The target is a bacterial 8-amino-7-oxononanoate synthase.

Target sequence: MLAAAEYMATGLARQGYQAEYHGTAIVPVILGNPTVAHAGYLRLMRSGVYVNPVAPPAVPEERSGFRTSYLADHRQSDLDRALHVFAGLAEDLTPQGAAL

Starting minibinder sequence: SNPLKNQLRRAFKTLDFNSEEKKEFFRAAIADARMKLDTKPLEAKTVASTGLELVQEQIKEDPDNKEEYEELAKELKEILKEQRRRHGDNQ

A model of the two together, with the target as the first chain:
Amino acid sequence: MLAAAEYMATGLARQGYQAEYHGTAIVPVILGNPTVAHAGYLRLMRSGVYVNPVAPPAVPEERSGFRTSYLADHRQSDLDRALHVFAGLAEDLTPQGAAL
Amino acid sequence: SNPLKNQLRRAFKTLDFNSEEKKEFFRAAIADARMKLDTKPLEAKTVASTGLELVQEQIKEDPDNKEEYEELAKELKEILKEQRRRHGDNQ
Repeated sequence: MLAAAEYMATGLARQGYQAEYHGTAIVPVILGNPTVAHAGYLRLMRSGVYVNPVAPPAVPEERSGFRTSYLADHRQSDLDRALHVFAGLAEDLTPQGAAL
Repeated sequence: SNPLKNQLRRAFKTLDFNSEEKKEFFRAAIADARMKLDTKPLEAKTVASTGLELVQEQIKEDPDNKEEYEELAKELKEILKEQRRRHGDNQ
């Protein structure tokens, strides 16, 4: 559970995401705009990666993005598949050479 | 150029949405722009006008969903009208 969350936060950060590991099973991923966050959520859902989109009023608008959760029975292959999908999303959301 | 407009257009164009996902994108843009009307009126204008441009493109490209896209376009136009009414020529 916590090992999977730390693994994912590290992998997401390497992809350029603002991913926050706070020692729990929940890793927030910050995108900054509610419409872009919803777009990312739609792409992840279609690819079988289930996250909770967050936006105002639940968070300030600049913290719009996803809450990602990692259960104890996730296999390593499931985590690596999720990272692959996130990598594609990062590429599509940013121009070459830009950070998220 | 406008960074927010570019970000919104890039998200819509690169994520290869199906028609249902496109409608959800426009609904998210409507909610985003409405939330910003009083606090960030120039951003509200940018979100709503960019959404309107994109949905008007979809009316041409996806006529099978024309009626629903026209309703979404109407909502975006209403946001822009309300933004002008609340903030006048000063915004």

All structures and outcomes here are computed predictions, untested by experiment.

Problem 1. Binder Phe17 rests against target Ala39 and Leu42, and binder Glu24 also meets that leucine. How does F17L+E24S compare with the starting design?

Solution. The mutant comes out ahead in the prediction and becomes the current lead. Leu17 only grazes the target, but Ser24 keeps the Leu42 contact and hydrogen-bonds to target His38, while binder Leu15 gains contact with target Leu93. The new bond may explain the gain, though neither mutation is tested alone.

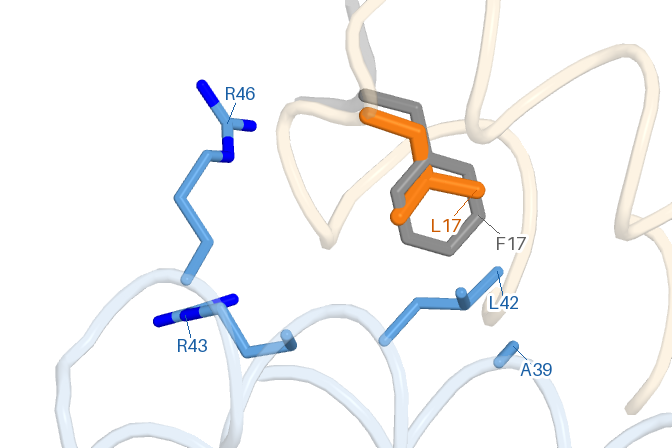
F17L, with the old side chain in gray, the new one in orange, and target Ala39, Leu42, Arg43 and Arg46 in blue. Throughout, dashed lines are the polar contacts of just the one model drawn; the text counts only contacts that most of the models share.

Problem 2. In the binder's first helix, Arg10 lies along target Asp92 through Pro95, and Thr14 touches Asp92 and hydrogen-bonds to its backbone. What does R10K+T14V do?

Solution. It comes out far behind the current lead in the prediction. Lys10 reaches only Pro95, and Val14 touches Asp92 without the hydrogen bond. Reduced packing, or a nonpolar valine beside an acidic residue, could be responsible.

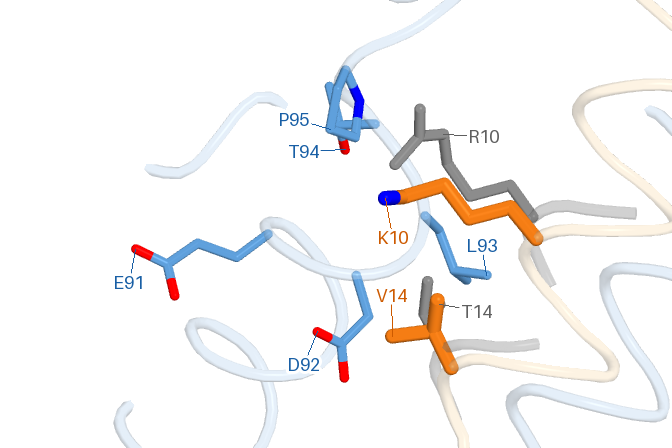
R10K+T14V beside target Glu91 through Pro95.

Problem 3. Binder Ala11, in the first helix, skims target Ala39 and Leu93. Binder Lys36, in the second, forms a salt bridge with target Glu61. How does A11V+K36R fare?

Solution. The prediction puts it far behind. Val11 settles against Leu93, but neighboring binder residues 10, 14 and 15 lose contacts, which suggests crowding. Arg36 keeps the positive charge yet loses the salt bridge, so either mutation may be costly.

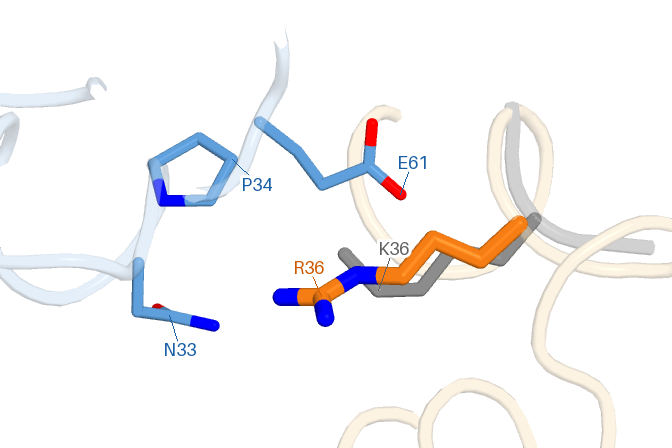
K36R near target Asn33, Pro34 and Glu61.

Problem 4. Binder Thr14 hydrogen-bonds to the backbone of target Asp92, and in the following loop the backbone of binder Asp16 bonds to target Arg46. What happens with T14S+D16G?

Solution. This mutant comes out ahead in the prediction and takes over as the current lead. Ser14 touches Asp92 without the hydrogen bond, so that bond appears dispensable. Gly16 retains the link to Arg46, which needs no side chain. Glycine may ease the turn between helices, but the contacts do not explain the gain.

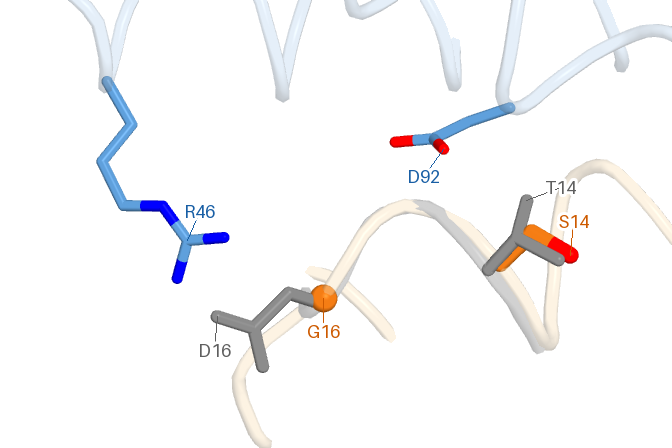
T14S+D16G with target Arg46 and Asp92.

Problem 5. Binder Arg10 now bonds to the backbone of target Asp92 and Thr94 and lies along Leu93 through Pro95, while binder Ala11 touches target Val36. Where does R10Y+A11L land?

Solution. It lands far behind in the prediction. Tyr10 touches Asp92 and Pro95 without the hydrogen bonds. Leu11 spreads over target Val36, Ala39, Asp92 and Leu93, while binder Ser14 loses Asp92 and binder Leu15 loses target Leu89 and Leu93. The bulky new residues may be displacing their neighbors.

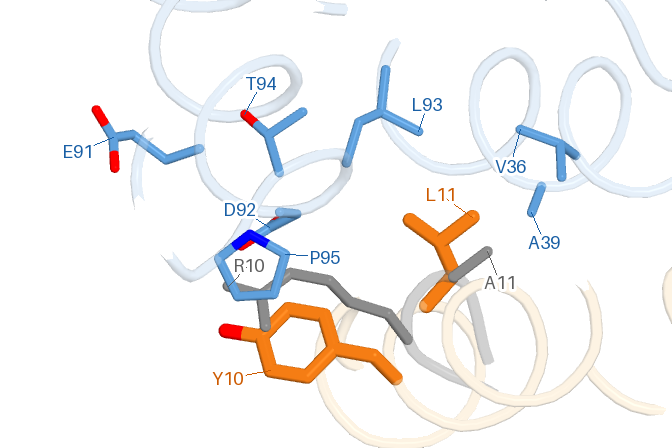
R10Y+A11L among target Val36, Ala39 and Glu91 through Pro95.

Problem 6. Binder Leu4, early in the first helix, touches target Asn33. Binder Glu21, in the second, contacts target Leu42 and forms a salt bridge with target Arg46. What follows from L4I+E21N?

Solution. The mutant falls far behind in the prediction. Ile4 hardly reaches Asn33, and neutral Asn21 keeps Leu42 but loses Arg46. Binder Arg10 also loses its bonds to the target backbone. The missing charge pair is a plausible cause, although Ile4 may contribute.

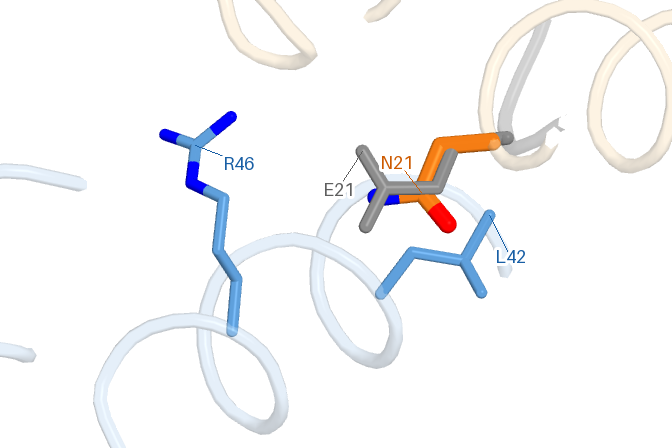
E21N beside target Leu42 and Arg46.

Problem 7. Along the binder's second helix, Glu21 pairs with target Arg46 and Lys36 with target Glu61. How does E21I+K36G compare?

Solution. In the prediction it comes out far behind. Ile21 still meets target Leu42, but neither salt bridge survives, and binder Leu15 loses target Arg43 and Leu89. Nonpolar contact seems a poor substitute for charge pairing here, and glycine may also loosen the helix.

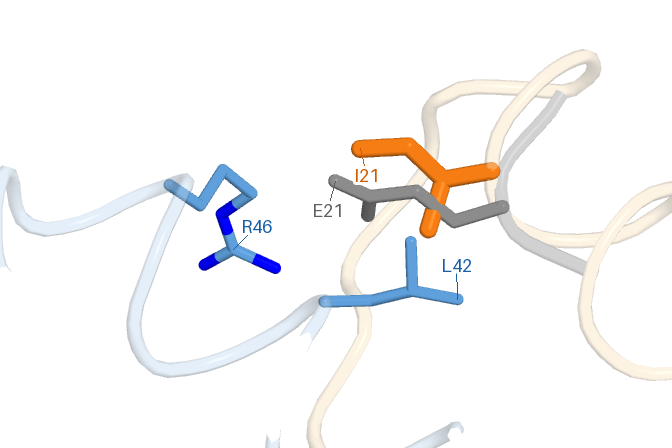
E21I beside target Leu42 and Arg46.

Problem 8. Binder Ser14 touches target Asp92, and Leu17 in the binder's loop brushes target Ala39, Leu42 and Arg46. What is the effect of S14E+L17F?

Solution. The mutant comes out about level in the prediction, so the current lead stays. Glu14 still touches Asp92, and Phe17 restores closer contact with Ala39 and Leu42. Both positions may be tolerant, or better packing may offset repulsion between the acidic side chains.

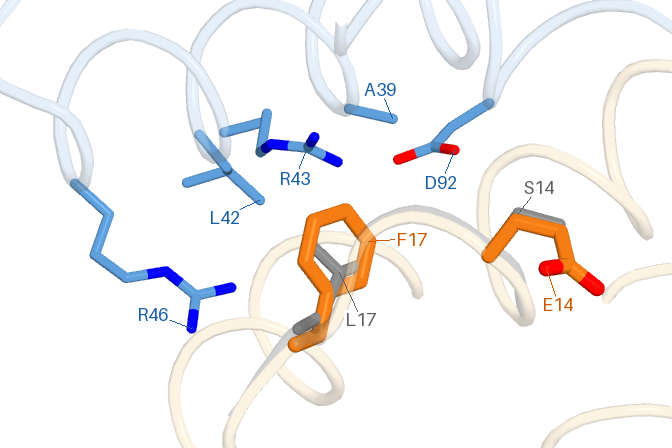
S14E+L17F with target Ala39, Leu42, Arg43, Arg46 and Asp92.

Problem 9. In the binder's first helix, Leu8 sits against target Thr35, and Arg10 bonds to the backbone of target Asp92 and Thr94. How does L8V+R10Y perform?

Solution. It trails far behind in the prediction. The shorter Val8 only skims target Asn33, Thr35 and Val36, and binder Leu4 loses Asn33. Tyr10 covers target Leu93 through Pro95 without hydrogen bonds. Looser packing near Thr35, an awkward aromatic ring, or both could account for this.

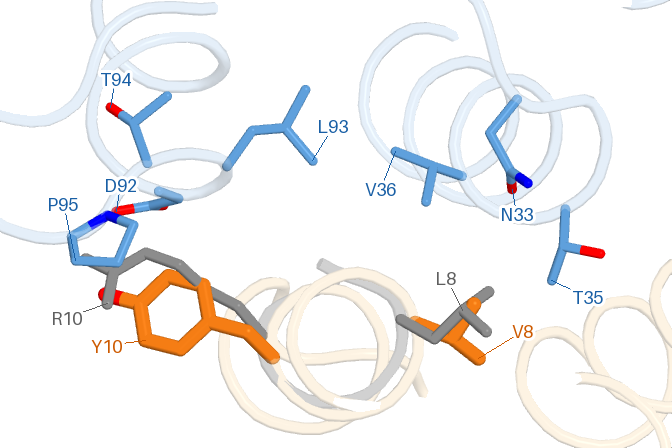
L8V+R10Y near target Asn33, Thr35, Val36 and Asp92 through Pro95.

Problem 10. Leu15 in the binder's loop nestles among target Ala39, Arg43, Leu89 and Leu93. Phe25 in the binder's second helix covers target Thr35 and Ala39. What does L15M+F25L yield?

Solution. This pair comes out behind in the prediction. Met15 keeps leucine's partners and adds target Asp92, while Leu25 adds target His38. Binder Ala11 and Ser14 lose contacts, but the overall pattern does not clearly explain the result. The original side chains may simply fit this surface more closely.

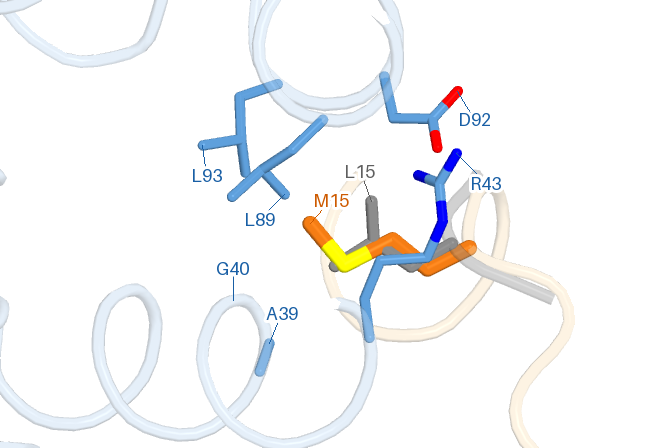
L15M among target Ala39, Arg43, Leu89, Asp92 and Leu93.

Problem 11. Binder Leu15 occupies that same pocket, while Asn18, further along the binder's loop, scarcely meets target Arg46. What about L15M+N18M?

Solution. The prediction leaves it far behind. Met15 gains target Asp92 but loses target Arg43, and Met18 stays at the fringe of Arg46. Since both Met15 mutants trail, the pocket may prefer compact leucine to flexible methionine, though neither isolates that mutation.

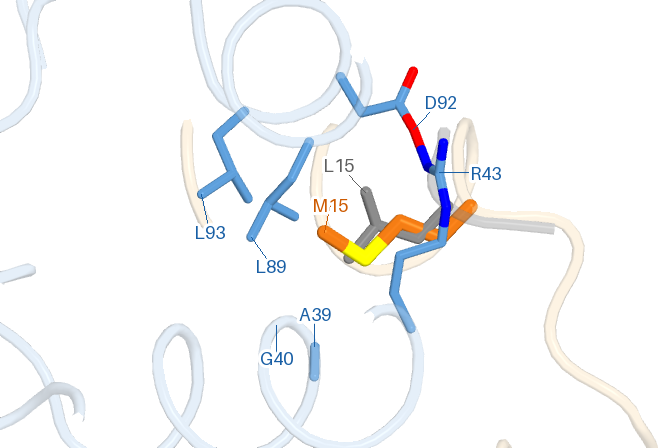
L15M with target Ala39, Gly40, Arg43, Leu89, Asp92 and Leu93.

Problem 12. Binder Arg10 bonds to the target backbone and lies along target Leu93 through Pro95, while binder Asn18 grazes target Arg46. How does R10I+N18T turn out?

Solution. It is roughly even in the prediction and is not carried forward. Ile10 gives up the hydrogen bonds but rests on Leu93 and Pro95, and Thr18 remains peripheral. Arginine's bonds therefore look replaceable, perhaps because a compact branched side chain suits this nonpolar patch.

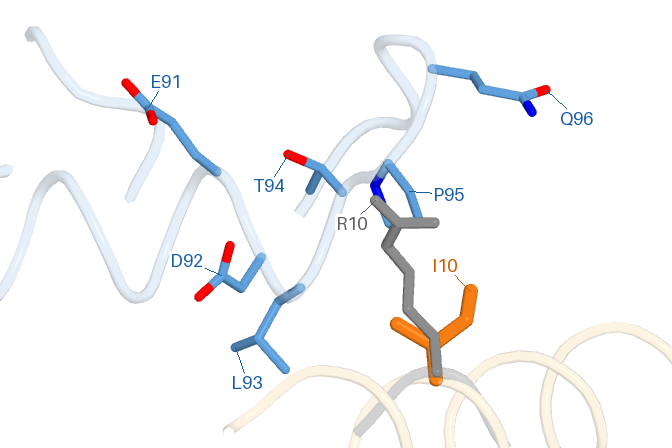
R10I beside target Glu91 through Gln96.

Problem 13. In the binder's first helix, Gln7 touches target Val36, about a turn from Arg10 and its bonds to target Asp92 and Thr94. What does Q7R+R10T bring?

Solution. The mutant moves ahead in the prediction and becomes the current lead. Arg7 keeps Val36 and adds a hydrogen bond to the backbone of target Leu31. Thr10 touches target Leu93 and Pro95, as isoleucine does. The new bond is a plausible source of the gain, but the two mutations cannot be separated.

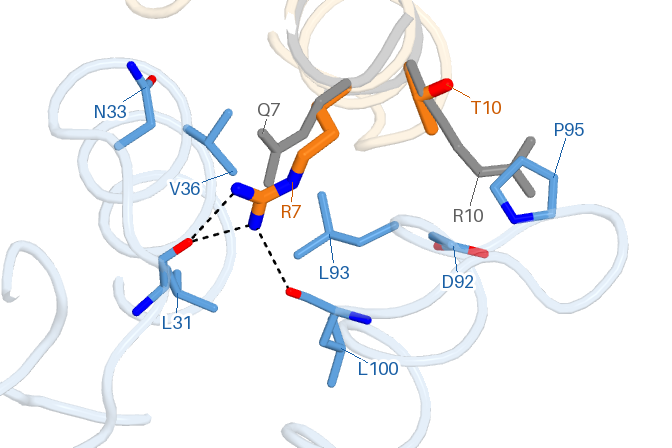
Q7R+R10T with target Leu31, Val36, Asp92, Leu93 and Pro95.

Problem 14. Binder Arg7 bonds to target Leu31 and touches target Val36. Asp64, in a binder loop, has no lasting target contact. Where does R7L+D64E stand?

Solution. It comes out behind in the prediction. Leu7 retains Val36, but its side chain cannot donate a hydrogen bond. Because Glu64 also makes no lasting contact, losing the bond to Leu31 is the likelier cause.

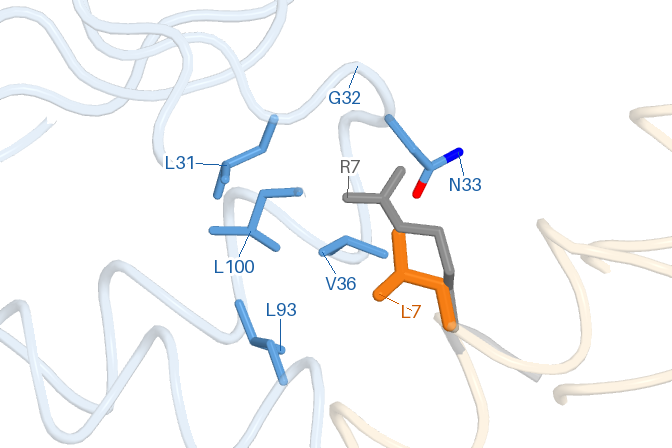
R7L near target Leu31, Gly32, Asn33 and Val36.

Problem 15. Binder Arg7 bonds to the backbone of target Leu31, and Lys40, in the loop after the binder's second helix, forms a salt bridge with target Glu61. How does R7Y+K40N fare?

Solution. The prediction shows a near tie, leaving the current lead in place. Tyr7 preserves the Leu31 bond and leans on both Leu31 and target Val36, while Asn40 loses the salt bridge. Another long hydrogen-bond donor apparently serves at position 7. The Lys40 bridge may be minor, or tyrosine's packing may compensate.

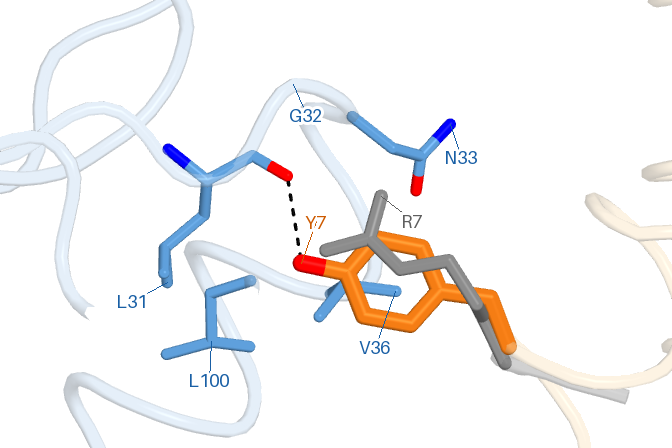
R7Y near target Leu31, Gly32, Asn33, Val36 and Leu100.

Problem 16. Binder Leu4 touches target Asn33, and Ala29 in the binder's second helix just brushes target Thr35. What results from L4F+A29S?

Solution. The mutant comes out about level in the prediction and is not kept. Phe4 and Ser29 repeat the old contacts, and binder Ala11 regains target Val36. Both sites seem able to accommodate these side chains without clear benefit.

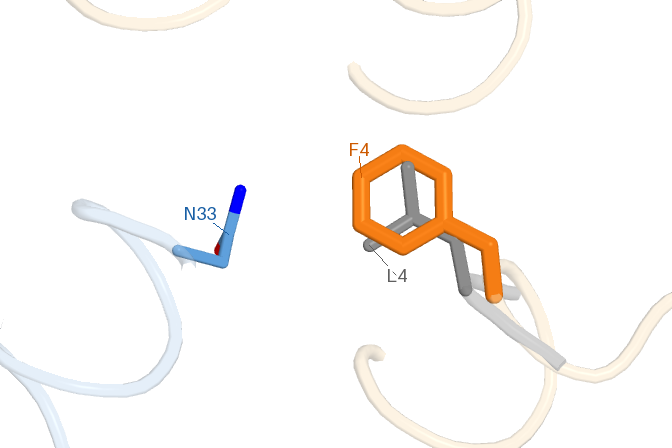
L4F beside target Asn33.

The best design overall is the mutant from Problem 13, carrying Q7R+R10T+T14S+D16G+F17L+E24S. It comes out far ahead of the starting design in the prediction, with a confidently modelled interface.

Final sequence: SNPLKNRLRTAFKSLGLNSEEKKSFFRAAIADARMKLDTKPLEAKTVASTGLELVQEQIKEDPDNKEEYEELAKELKEILKEQRRRHGDNQ

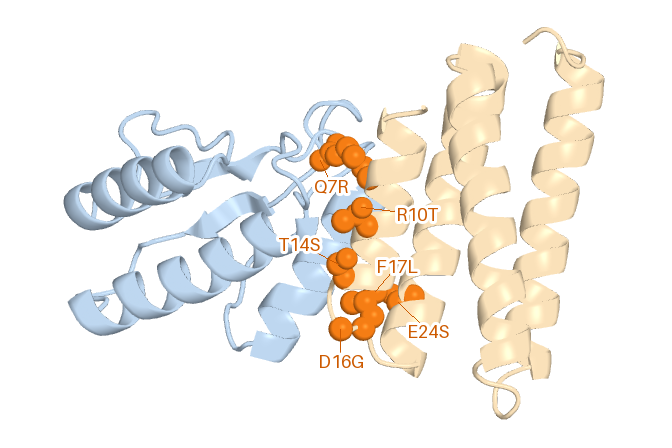
The final complex, with the target in pale blue, the binder in pale orange and side chains that differ from the start as orange spheres.

Against this target, the predictions favor a nonpolar center. Binder Leu15 sits among target Ala39, Arg43, Leu89 and Leu93, and binder Leu8 and Phe25 cover target Thr35. Salt bridges flank this center, from binder Glu21 to target Arg46 and from binder Lys36 to target Glu61. Binder Asp32 also hydrogen-bonds to target Asn33 and Thr35, though no mutant tests it.

Around these, the predictions favor a long hydrogen-bond donor such as arginine or tyrosine at binder position 7, reaching the backbone of target Leu31. Threonine or isoleucine can stand in for arginine at binder position 10, against target Leu93 and Pro95. The leading design also has small residues at binder positions 14 and 16, and a serine at 24 that bonds to target His38.

Because every mutant carries two mutations, advice on single positions remains an inference. With that limit, the predictions favor binders that avoid enlarging Ala11, shortening Leu8 or Phe25, placing methionine at 15, placing tyrosine or lysine at 10, or breaking the salt bridges at 21 and 36.